Fitting a nanobody to a YceI-like protein

The binder covers a surface made mostly of strands, where hydrophobic patches lie among charged side chains. The target is a lipid/polyisoprenoid-binding YceI-like domain-containing protein from a Flavobacteriaceae bacterium. Every structure and binding outcome here comes from prediction, and none from experiment.

Target sequence: MKKTLLFTLLISVNLCSQEFWEIDSNSSFIKYSGNHFLHNWDAQNDEISGLLNIENGTIDNVGVIAKVKDFNSGNSSLDSNAMRVVEALQYPNVIFRSSLIEQNDDRVYLEGVLEFHGIKQNLKVEGKIESLEDQIKINMDFIIKLSDFEIKRPSLLFRKVEDEILVEINLNFDPA

Starting nanobody: EVQLVESGGGLVQAGGSLRLSCVASGITSPGPFLAWYRQPPGNERDWVATIFYKSASYADSVKGRFTVSRDNAKNTLYLQMNSLEPEDTATYYCWDLFRDIWGQGTLVTVSS

Backbone model:
């Protein structure tokens, strides 16, 4: 009697998965708030473009771009002045590219580079993330300083606009 | 290694057209977030156009004259430039946003 040794070869297939998720501009926005002694204002941009890259089930990086001209305060004179102050004809985009993303439950931490007014600055921010089957939502608040981007702060009645700008981010991503 | 290589630059008369190519190599798929920038002689790089997955966006100075497109089967990004003007003279670069890598550039000279 010959015993046939059946050798079952287990083939381990390592699948590297990569997914891209795109910002839904209809449900996403960036808002900034500025302050002056006599006047506070905000402006909102609803024309946000961006992508999440998910590798092997984890968010690997994110890129976001917005045009300066698409920020709307509801006041056309203020919007024209803001565009002049940040030299939007020469530097039309605000761009963020992540270098580190960490997620713990419903919280997300981002490090990356923010380019604004032709100046690159490191940005470290924390926010909330909600992952649904067909949607990823990211919400963040943070402060930037106009001086860090070499922006000359305008004056009204001998007082400059405050240096700190509050930024609110609400991004919804759909599978690409 | 991952590389971007631009081509298609050259000398062209004002009013003419050129198509630039940016070929990605060393990767299995092109980045979905690609851009064209240009650097006029003696100046900083200026944004020209961005293409991301489903949509494209253009600088006001080129809108209506330039069209960005991609061919995923060839890992290639294109920039179709029509109605060229002398101020379009620059070295044109492609950029992969997620990888933060640039091509070497291709020179476009538009003569009047």
């Amino acid at each position: 009697m010959k015993k046939t040794l059946l050798f079952t070869l287990l083939i381990s297939v390592n699948l590297c998965s990569q997914e891209f998720w795109e910002i839904d501009s209809n449900s996403s926005f960036i808002k900034y708030s500025g302050n002056h002694f006599l006047h506070n204002w905000d402006a909102q941009n609803d024309e946000i473009s961006g992508l999440l890259n998910i590798e092997n089930g984890t968010i690997d990086n994110v890129g976001v771009i917005a045009k300066v001209k698409d920020f709307n305060s509801g006041n056309s004179s203020l919007d024209s002045n803001a565009m002049r102050v940040v030299e939007a004809l020469q530097y039309p985009n605000v761009i963020f590219r992540s270098s580190l993303i960490e997620q713990n439950d419903d919280r997300v931490y981002l490090e990356g580079v923010l380019e604004f007014h032709g100046i690159k600055q490191n940005l470290k921010v924390e926010g909330k993330i909600e992952s649904l089957e067909d949607q990823i939502k990211i919400n963040m608040d943070f402060i930037i300083k106009l001086s860090d981007f070499e922006i000359k702060r305008p004056s009204l009645l001998f007082r400059k606009v405050e240096d700190e700008i509050l930024v609110e981010i609400n991004l919804n991503f759909d599978p690409a | 290694e991952v590389q971007l290589v631009e081509s298609g630059g050259g000398l062209v008369q004002a009013g003419g057209s050129l198509r630039l190519s940016c070929v990605a190599s060393g990767i299995t798929s092109p980045g979905p977030f690609l851009a064209w920038y240009r650097q006029p002689p003696g100046n900083e790089r200026d944004w020209v156009a961005t293409i991301f997955y489903k949509s494209a966006s253009y600088a006001d100075s080129v809108k209506g004259r330039f069209t960005v497109s991609r061919d995923n089967a060839k890992n290639t990004l294109y920039l179709q430039m029509n109605s060229l003007e002398p101020e379009d003279t620059a070295t044109y670069y492609c950029w992969d946003l997620f990888r933060d890598i640039w091509g070497q550039g291709t020179l476009v000279t538009v003569s009047s």

Numbering runs sequentially along each chain and follows no antibody scheme. Each candidate is a single mutation of the incumbent, the best design so far, and is judged against it.

What does Phe52Asn, in CDR2, do to binding?

Result: It is predicted to impair binding severely. The phenylalanine rests against target Ser49, whereas the asparagine variant cannot be placed reliably on the target. A small polar amide probably cannot replace that broad nonpolar surface.

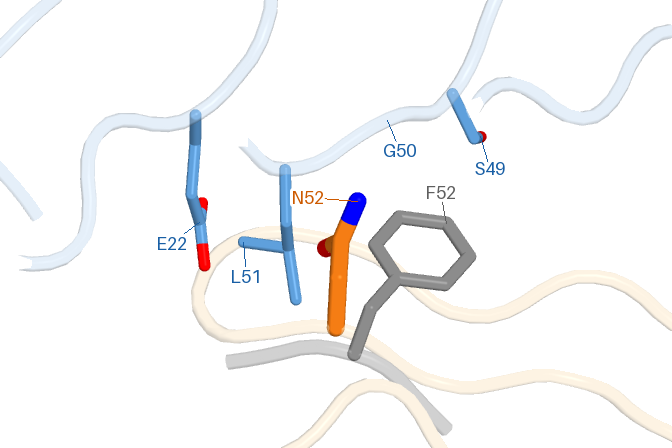
Phe52Asn near target Glu22, Ser49 and Leu51, with the old side chain gray, the new one orange and target residues blue. The close-ups each come from a single predicted structure, whose polar contacts are dashed; only those that persist from model to model count as bonds in the text.

What happens when the binder carries Ser55Asp, also in CDR2?

Result: Predicted binding deteriorates sharply. The serine only grazes target Glu22, and with aspartate no convincing complex emerges. Repulsion between neighboring acids is a plausible cause.

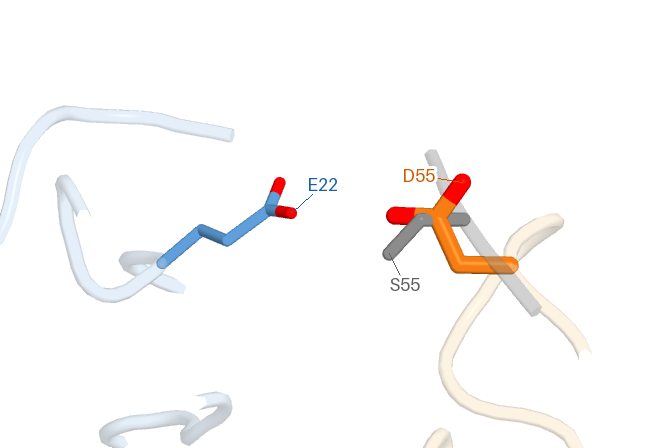
Ser55Asp beside target Glu22.

Is the CDR3 variant Leu97Arg a stronger binder?

Result: No, it is predicted to be far weaker. The binder's leucine lies against the target's own Arg97, and the variant has no dependable binding mode. The mutation likely trades useful packing for a clash of positive charges.

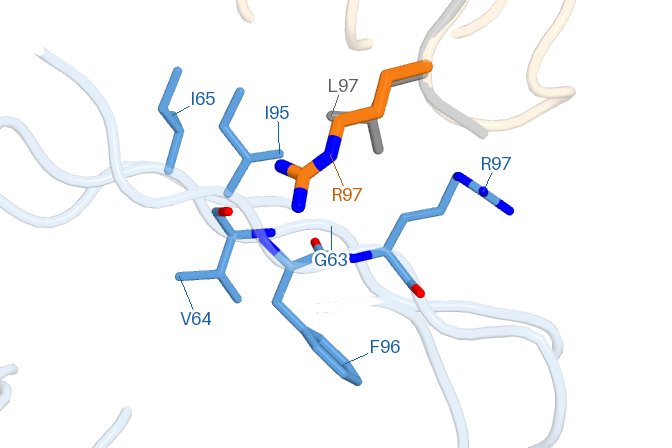
Leu97Arg laid onto the earlier design's pose, near target Ile65, Ile95 and Arg97.

What if we go with Asp100Glu in CDR3?

Result: Modelled binding gets much weaker. The aspartate packs against target Arg97 and forms a salt bridge with it, but the glutamate variant's placement is uncertain. Since the charge is unchanged, the extra length may be responsible.

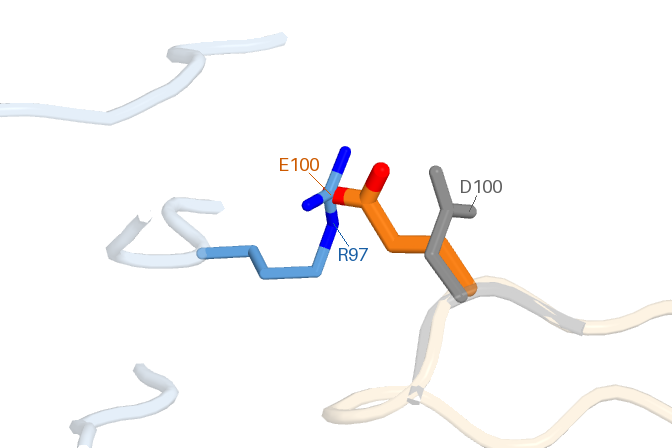
Asp100Glu laid onto the earlier design's pose, beside target Arg97.

Does the CDR1 variant Pro32Ile lose affinity?

Result: No, predicted affinity is roughly preserved. Proline touches target Phe20 and Leu51, while isoleucine makes no consistent contact, and binder Phe98 loses touch with target Asn53. The proline's packing appears dispensable, and the starting design remains the incumbent.

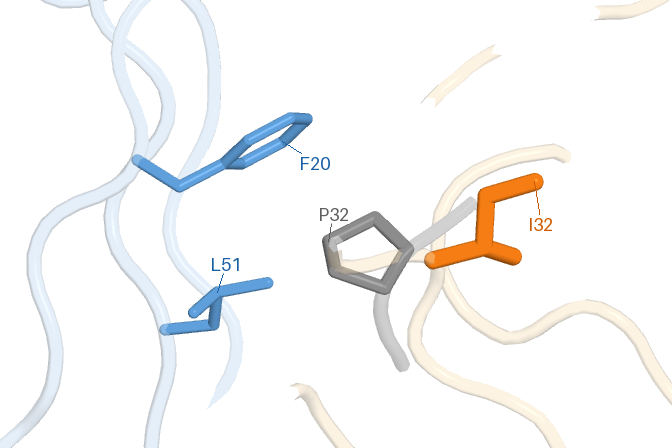
Pro32Ile near target Phe20 and Leu51.

Briefly, how does Lys54Arg in CDR2 affect binding?

Result: It improves predicted binding. Lysine simply leans on target Glu22. Arginine keeps that contact, hydrogen-bonds to Glu22 through its main chain, and bonds to the backbone of target Glu22 and Pro175. Its guanidinium group offers more hydrogen-bond donors, which probably helps.

Elsewhere, binder Tyr53 gains a backbone hydrogen bond to target Glu22, Leu97 reaches target Gly63, and Asp100 pairs with target Lys120. This candidate becomes the incumbent.

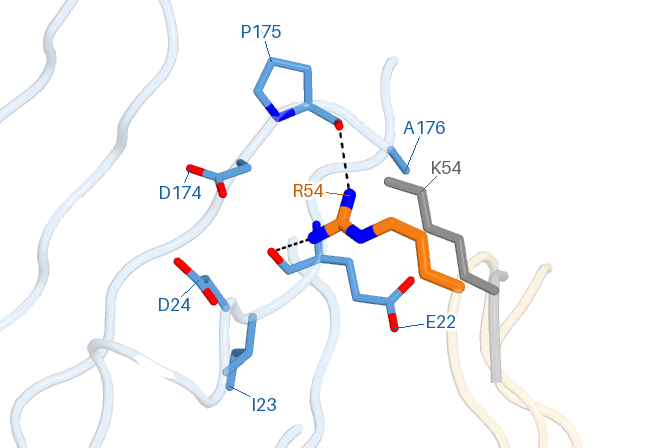
Lys54Arg among target Glu22, Asp174 and Pro175.

How does binding respond when CDR3 carries Asp100Trp?

Result: It is expected to deteriorate badly. The aspartate forms salt bridges with target Arg97 and Lys120, and the tryptophan variant finds no trustworthy position. A bulky neutral ring cannot supply the negative charge this basic patch seems to prefer.

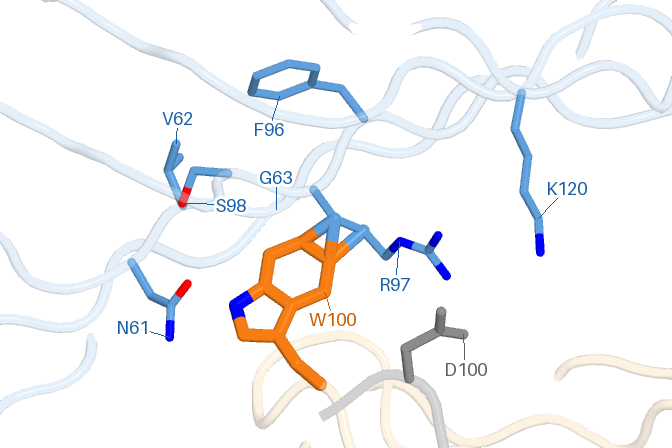
Asp100Trp near target Arg97 and Lys120.

Does Tyr53Ile, in CDR2, make a stronger binder?

Result: Yes, stronger by prediction. Both residues pack against target Phe20, Leu51 and Ala176 and make a backbone hydrogen bond to Glu22. A compact aliphatic side chain may suit this hydrophobic patch better, though the shared contacts do not explain the gain.

Binder Tyr58 regains a backbone bond to target Lys67, which binder Lys63 also approaches despite their like charges. The recent contacts with target Gly63 and Lys120 disappear. Ile53 joins Arg54 in the incumbent.

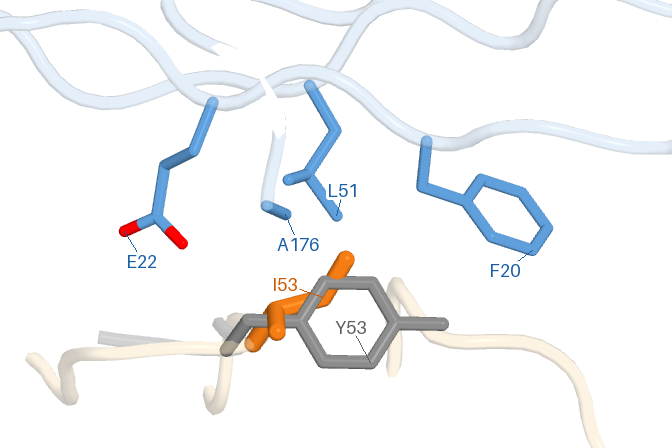
Tyr53Ile with target Phe20, Glu22, Leu51 and Ala176.

What happens if we choose Phe52Met in CDR2?

Result: Very little, as computed binding is about unchanged. Phenylalanine contacts target Ser49 and Ile65, while methionine lies across Glu22, Ser49, Gly50 and Leu51. Binder Ile53 loses target Leu51, and Tyr58 loses its bond to target Lys67. A flexible nonpolar chain seems an adequate substitute, but without a gain the incumbent keeps phenylalanine.

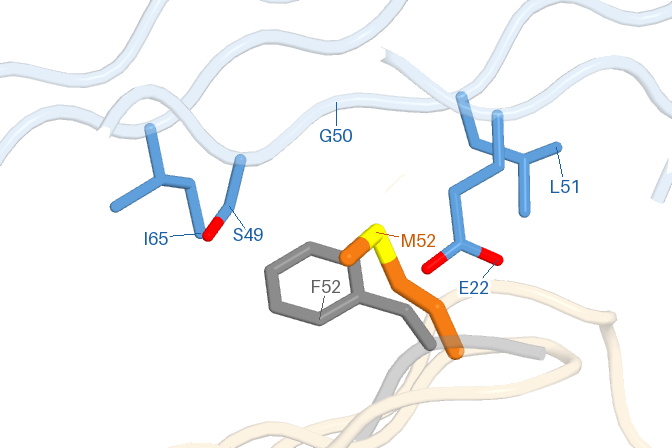
Phe52Met near target Glu22, Ser49, Gly50, Leu51 and Ile65.

Does Asp100Glu cost affinity when made in the present incumbent?

Result: Yes, predicted affinity is lost. This time glutamate retains both the packing and the salt bridge with target Arg97. Binder Phe98 picks up target Gly63, while Phe33 loses target Gly50. The contacts offer no clear explanation, but the shorter acid is preferred in both backgrounds.

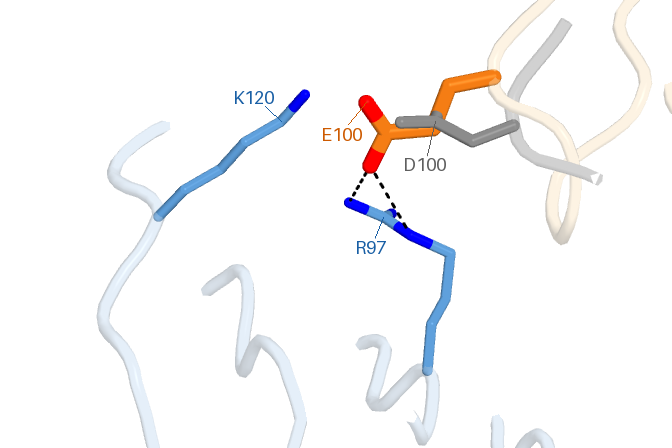
Asp100Glu near target Arg97 and Lys120.

In short, what is the effect of Phe52Trp in CDR2?

Result: It impairs modelled binding. Tryptophan keeps target Ser49 and Ile65 and adds Gly50, Leu51 and Gly63. However, binder Phe33 loses target Gly50 and Ile65, and Phe98 loses target Leu51. The larger ring may be crowding out its neighbors. New contacts from binder Ser55, Phe98 and Asp100 to target Glu22, Gly63 and Lys120, respectively, do not compensate.

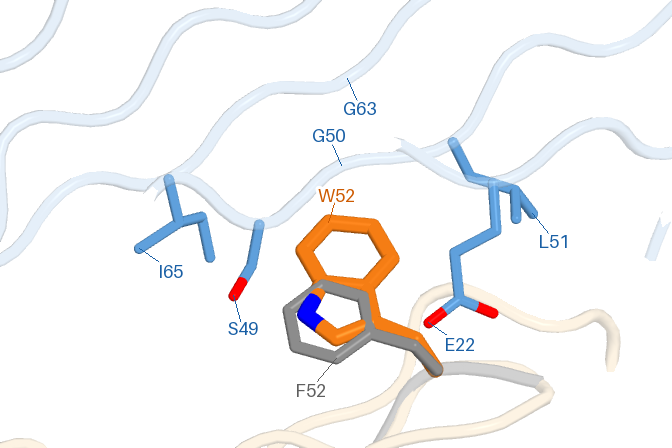
Phe52Trp against target Ser49, Gly50, Leu51, Gly63 and Ile65.

What becomes of binding when CDR2 carries Ser55Phe?

Result: Predicted binding falls steeply. In the incumbent, the serine hydrogen-bonds to target Glu22. Phenylalanine has no hydroxyl and merely brushes Glu22 and Ser49, so it probably suits this polar spot poorly. Binder Arg54 gains a salt bridge to target Glu22, while Trp47 loses target Pro92.

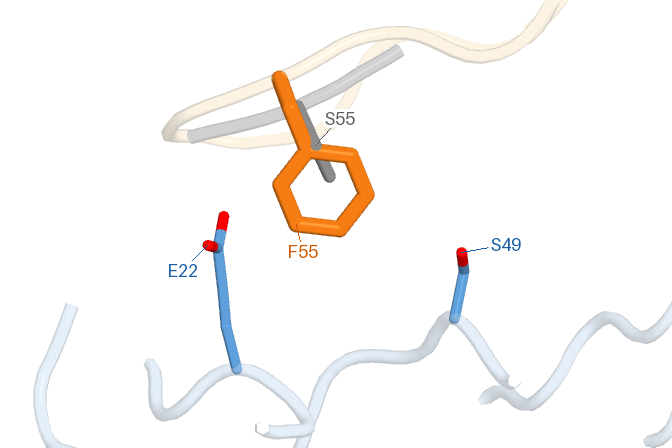
Ser55Phe near target Glu22 and Ser49.

Does the Leu97Asn variant, changed in CDR3, bind more strongly?

Result: No, it is computed to bind far more weakly. Leucine packs against target Ile65 and Arg97, but asparagine reaches only Arg97. Binder Phe33 also loses target Gly50 and Leu51. Together with the arginine result, this suggests that the position needs a nonpolar side chain.

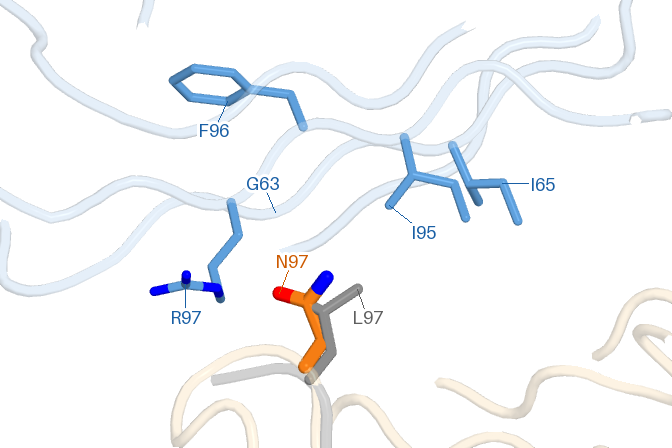
Leu97Asn near target Ile65, Ile95 and Arg97.

And if we go with Ser55Tyr in CDR2?

Result: Predicted binding gets much weaker. Tyrosine settles against target Ser49 and gives up the serine's hydrogen bond to Glu22, although binder Arg54 again forms a salt bridge there. A hydroxyl alone seems insufficient: it probably has to sit close to the main chain, as in serine.

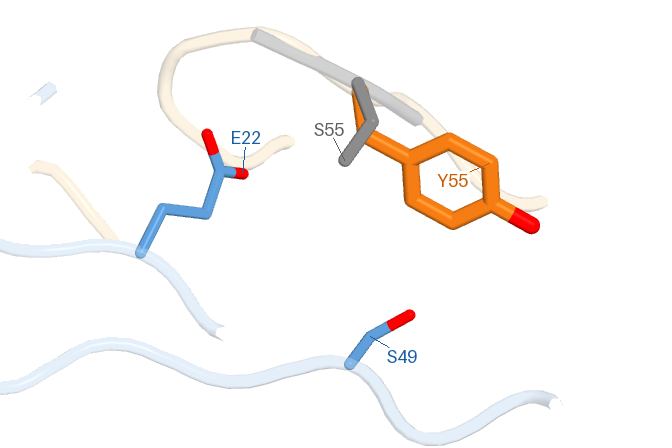
Ser55Tyr near target Glu22 and Ser49.

Does the CDR2 variant Arg54Ser give up affinity?

Result: Yes, it loses affinity in the model. Serine still hydrogen-bonds to target Glu22, but lacks arginine's packing and its reach to the Pro175 backbone. Binder Ile53 and Ser55 lose their bonds to target Glu22, and Tyr58 loses its bond to target Lys67. Arginine thus appears to steady the whole loop.

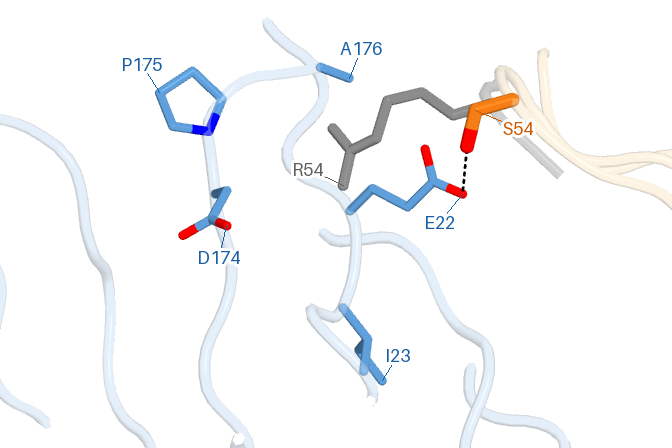
Arg54Ser among target Glu22, Asp174 and Pro175.

Briefly, what does Pro32Gly in CDR1 mean for binding?

Result: It improves predicted binding. Proline packs against target Phe20 and Leu51, which glycine hardly touches. Binder Phe52 gains target Glu22, while Phe33 loses target Gly50. These shifts do not clearly account for the gain, though a freer backbone may let the loops settle better. Gly32 is carried into the incumbent.

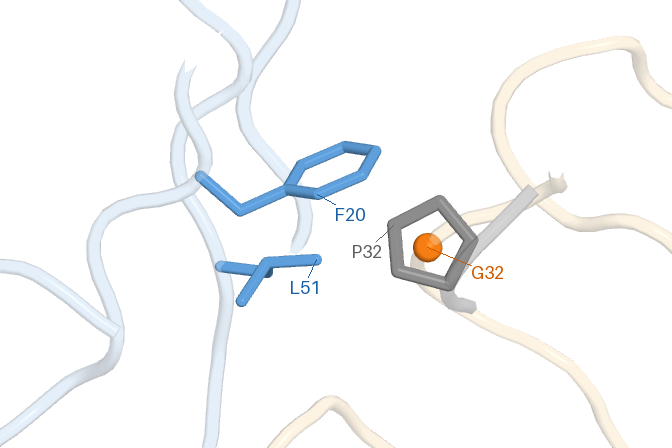
Pro32Gly near target Phe20 and Leu51.

What happens to binding with Phe98Leu in CDR3?

Result: Predicted binding deteriorates. Phenylalanine spans target Phe20, Leu51, Asn53, Asn61 and Val62, whereas leucine keeps only Asn61 and Val62. The smaller side chain apparently leaves the hydrophobic end of this patch uncovered.

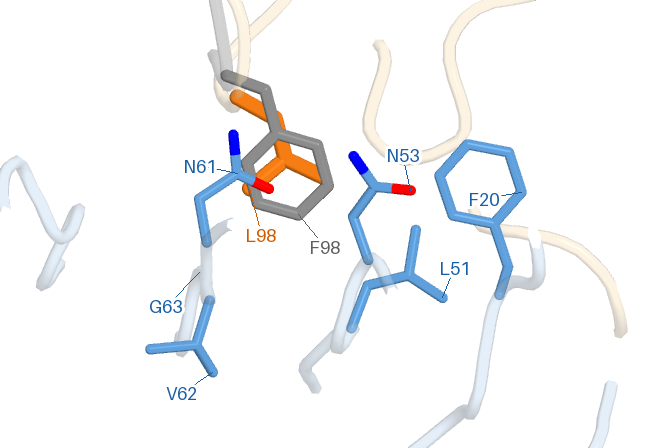
Phe98Leu among target Phe20, Leu51, Asn53, Asn61 and Val62.

The best design overall combines Pro32Gly, Tyr53Ile and Lys54Arg. It is predicted to bind far better than the starting nanobody, with a confidently modelled interface.

Final sequence: EVQLVESGGGLVQAGGSLRLSCVASGITSPGGFLAWYRQPPGNERDWVATIFIRSASYADSVKGRFTVSRDNAKNTLYLQMNSLEPEDTATYYCWDLFRDIWGQGTLVTVSS

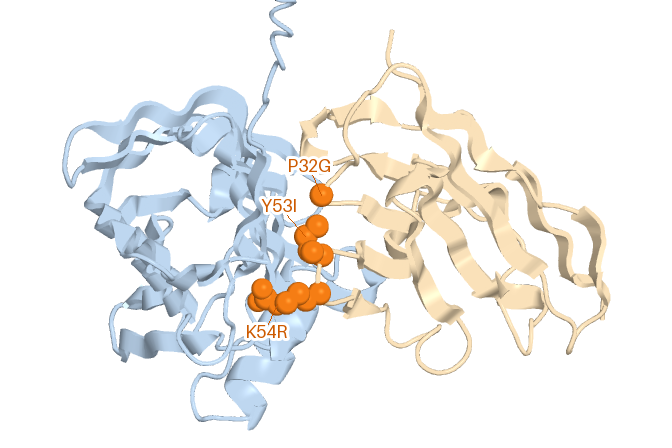
The final complex, with the target pale blue, the binder pale orange and side chains that differ from the start as orange spheres.

Against this target, the predictions favor nonpolar cover for the strands. Binder Ile53 and the aromatic Phe98 share target Phe20 and Leu51, position 52 takes phenylalanine or methionine over target Ser49, and Leu97 rests against target Arg97. At position 32, glycine does better than proline or isoleucine.

They also favor well-fitted polar partners. Binder Arg54 engages target Glu22 and Pro175 and, in the final model, forms a salt bridge with Asp174. The small Ser55 bonds to target Glu22, and the short Asp100 pairs with target Arg97. Further contacts, untested by mutation, include binder Phe33 on target Ile65, Trp95 on target Ile95, framework Trp47 on target Lys67, and framework Asp60 paired with target Lys69.

The predictions disfavor asparagine or tryptophan at binder position 52, serine at 54, acidic or aromatic residues at 55, polar or positive ones at 97, leucine at 98, and a longer acid or bulky ring at 100.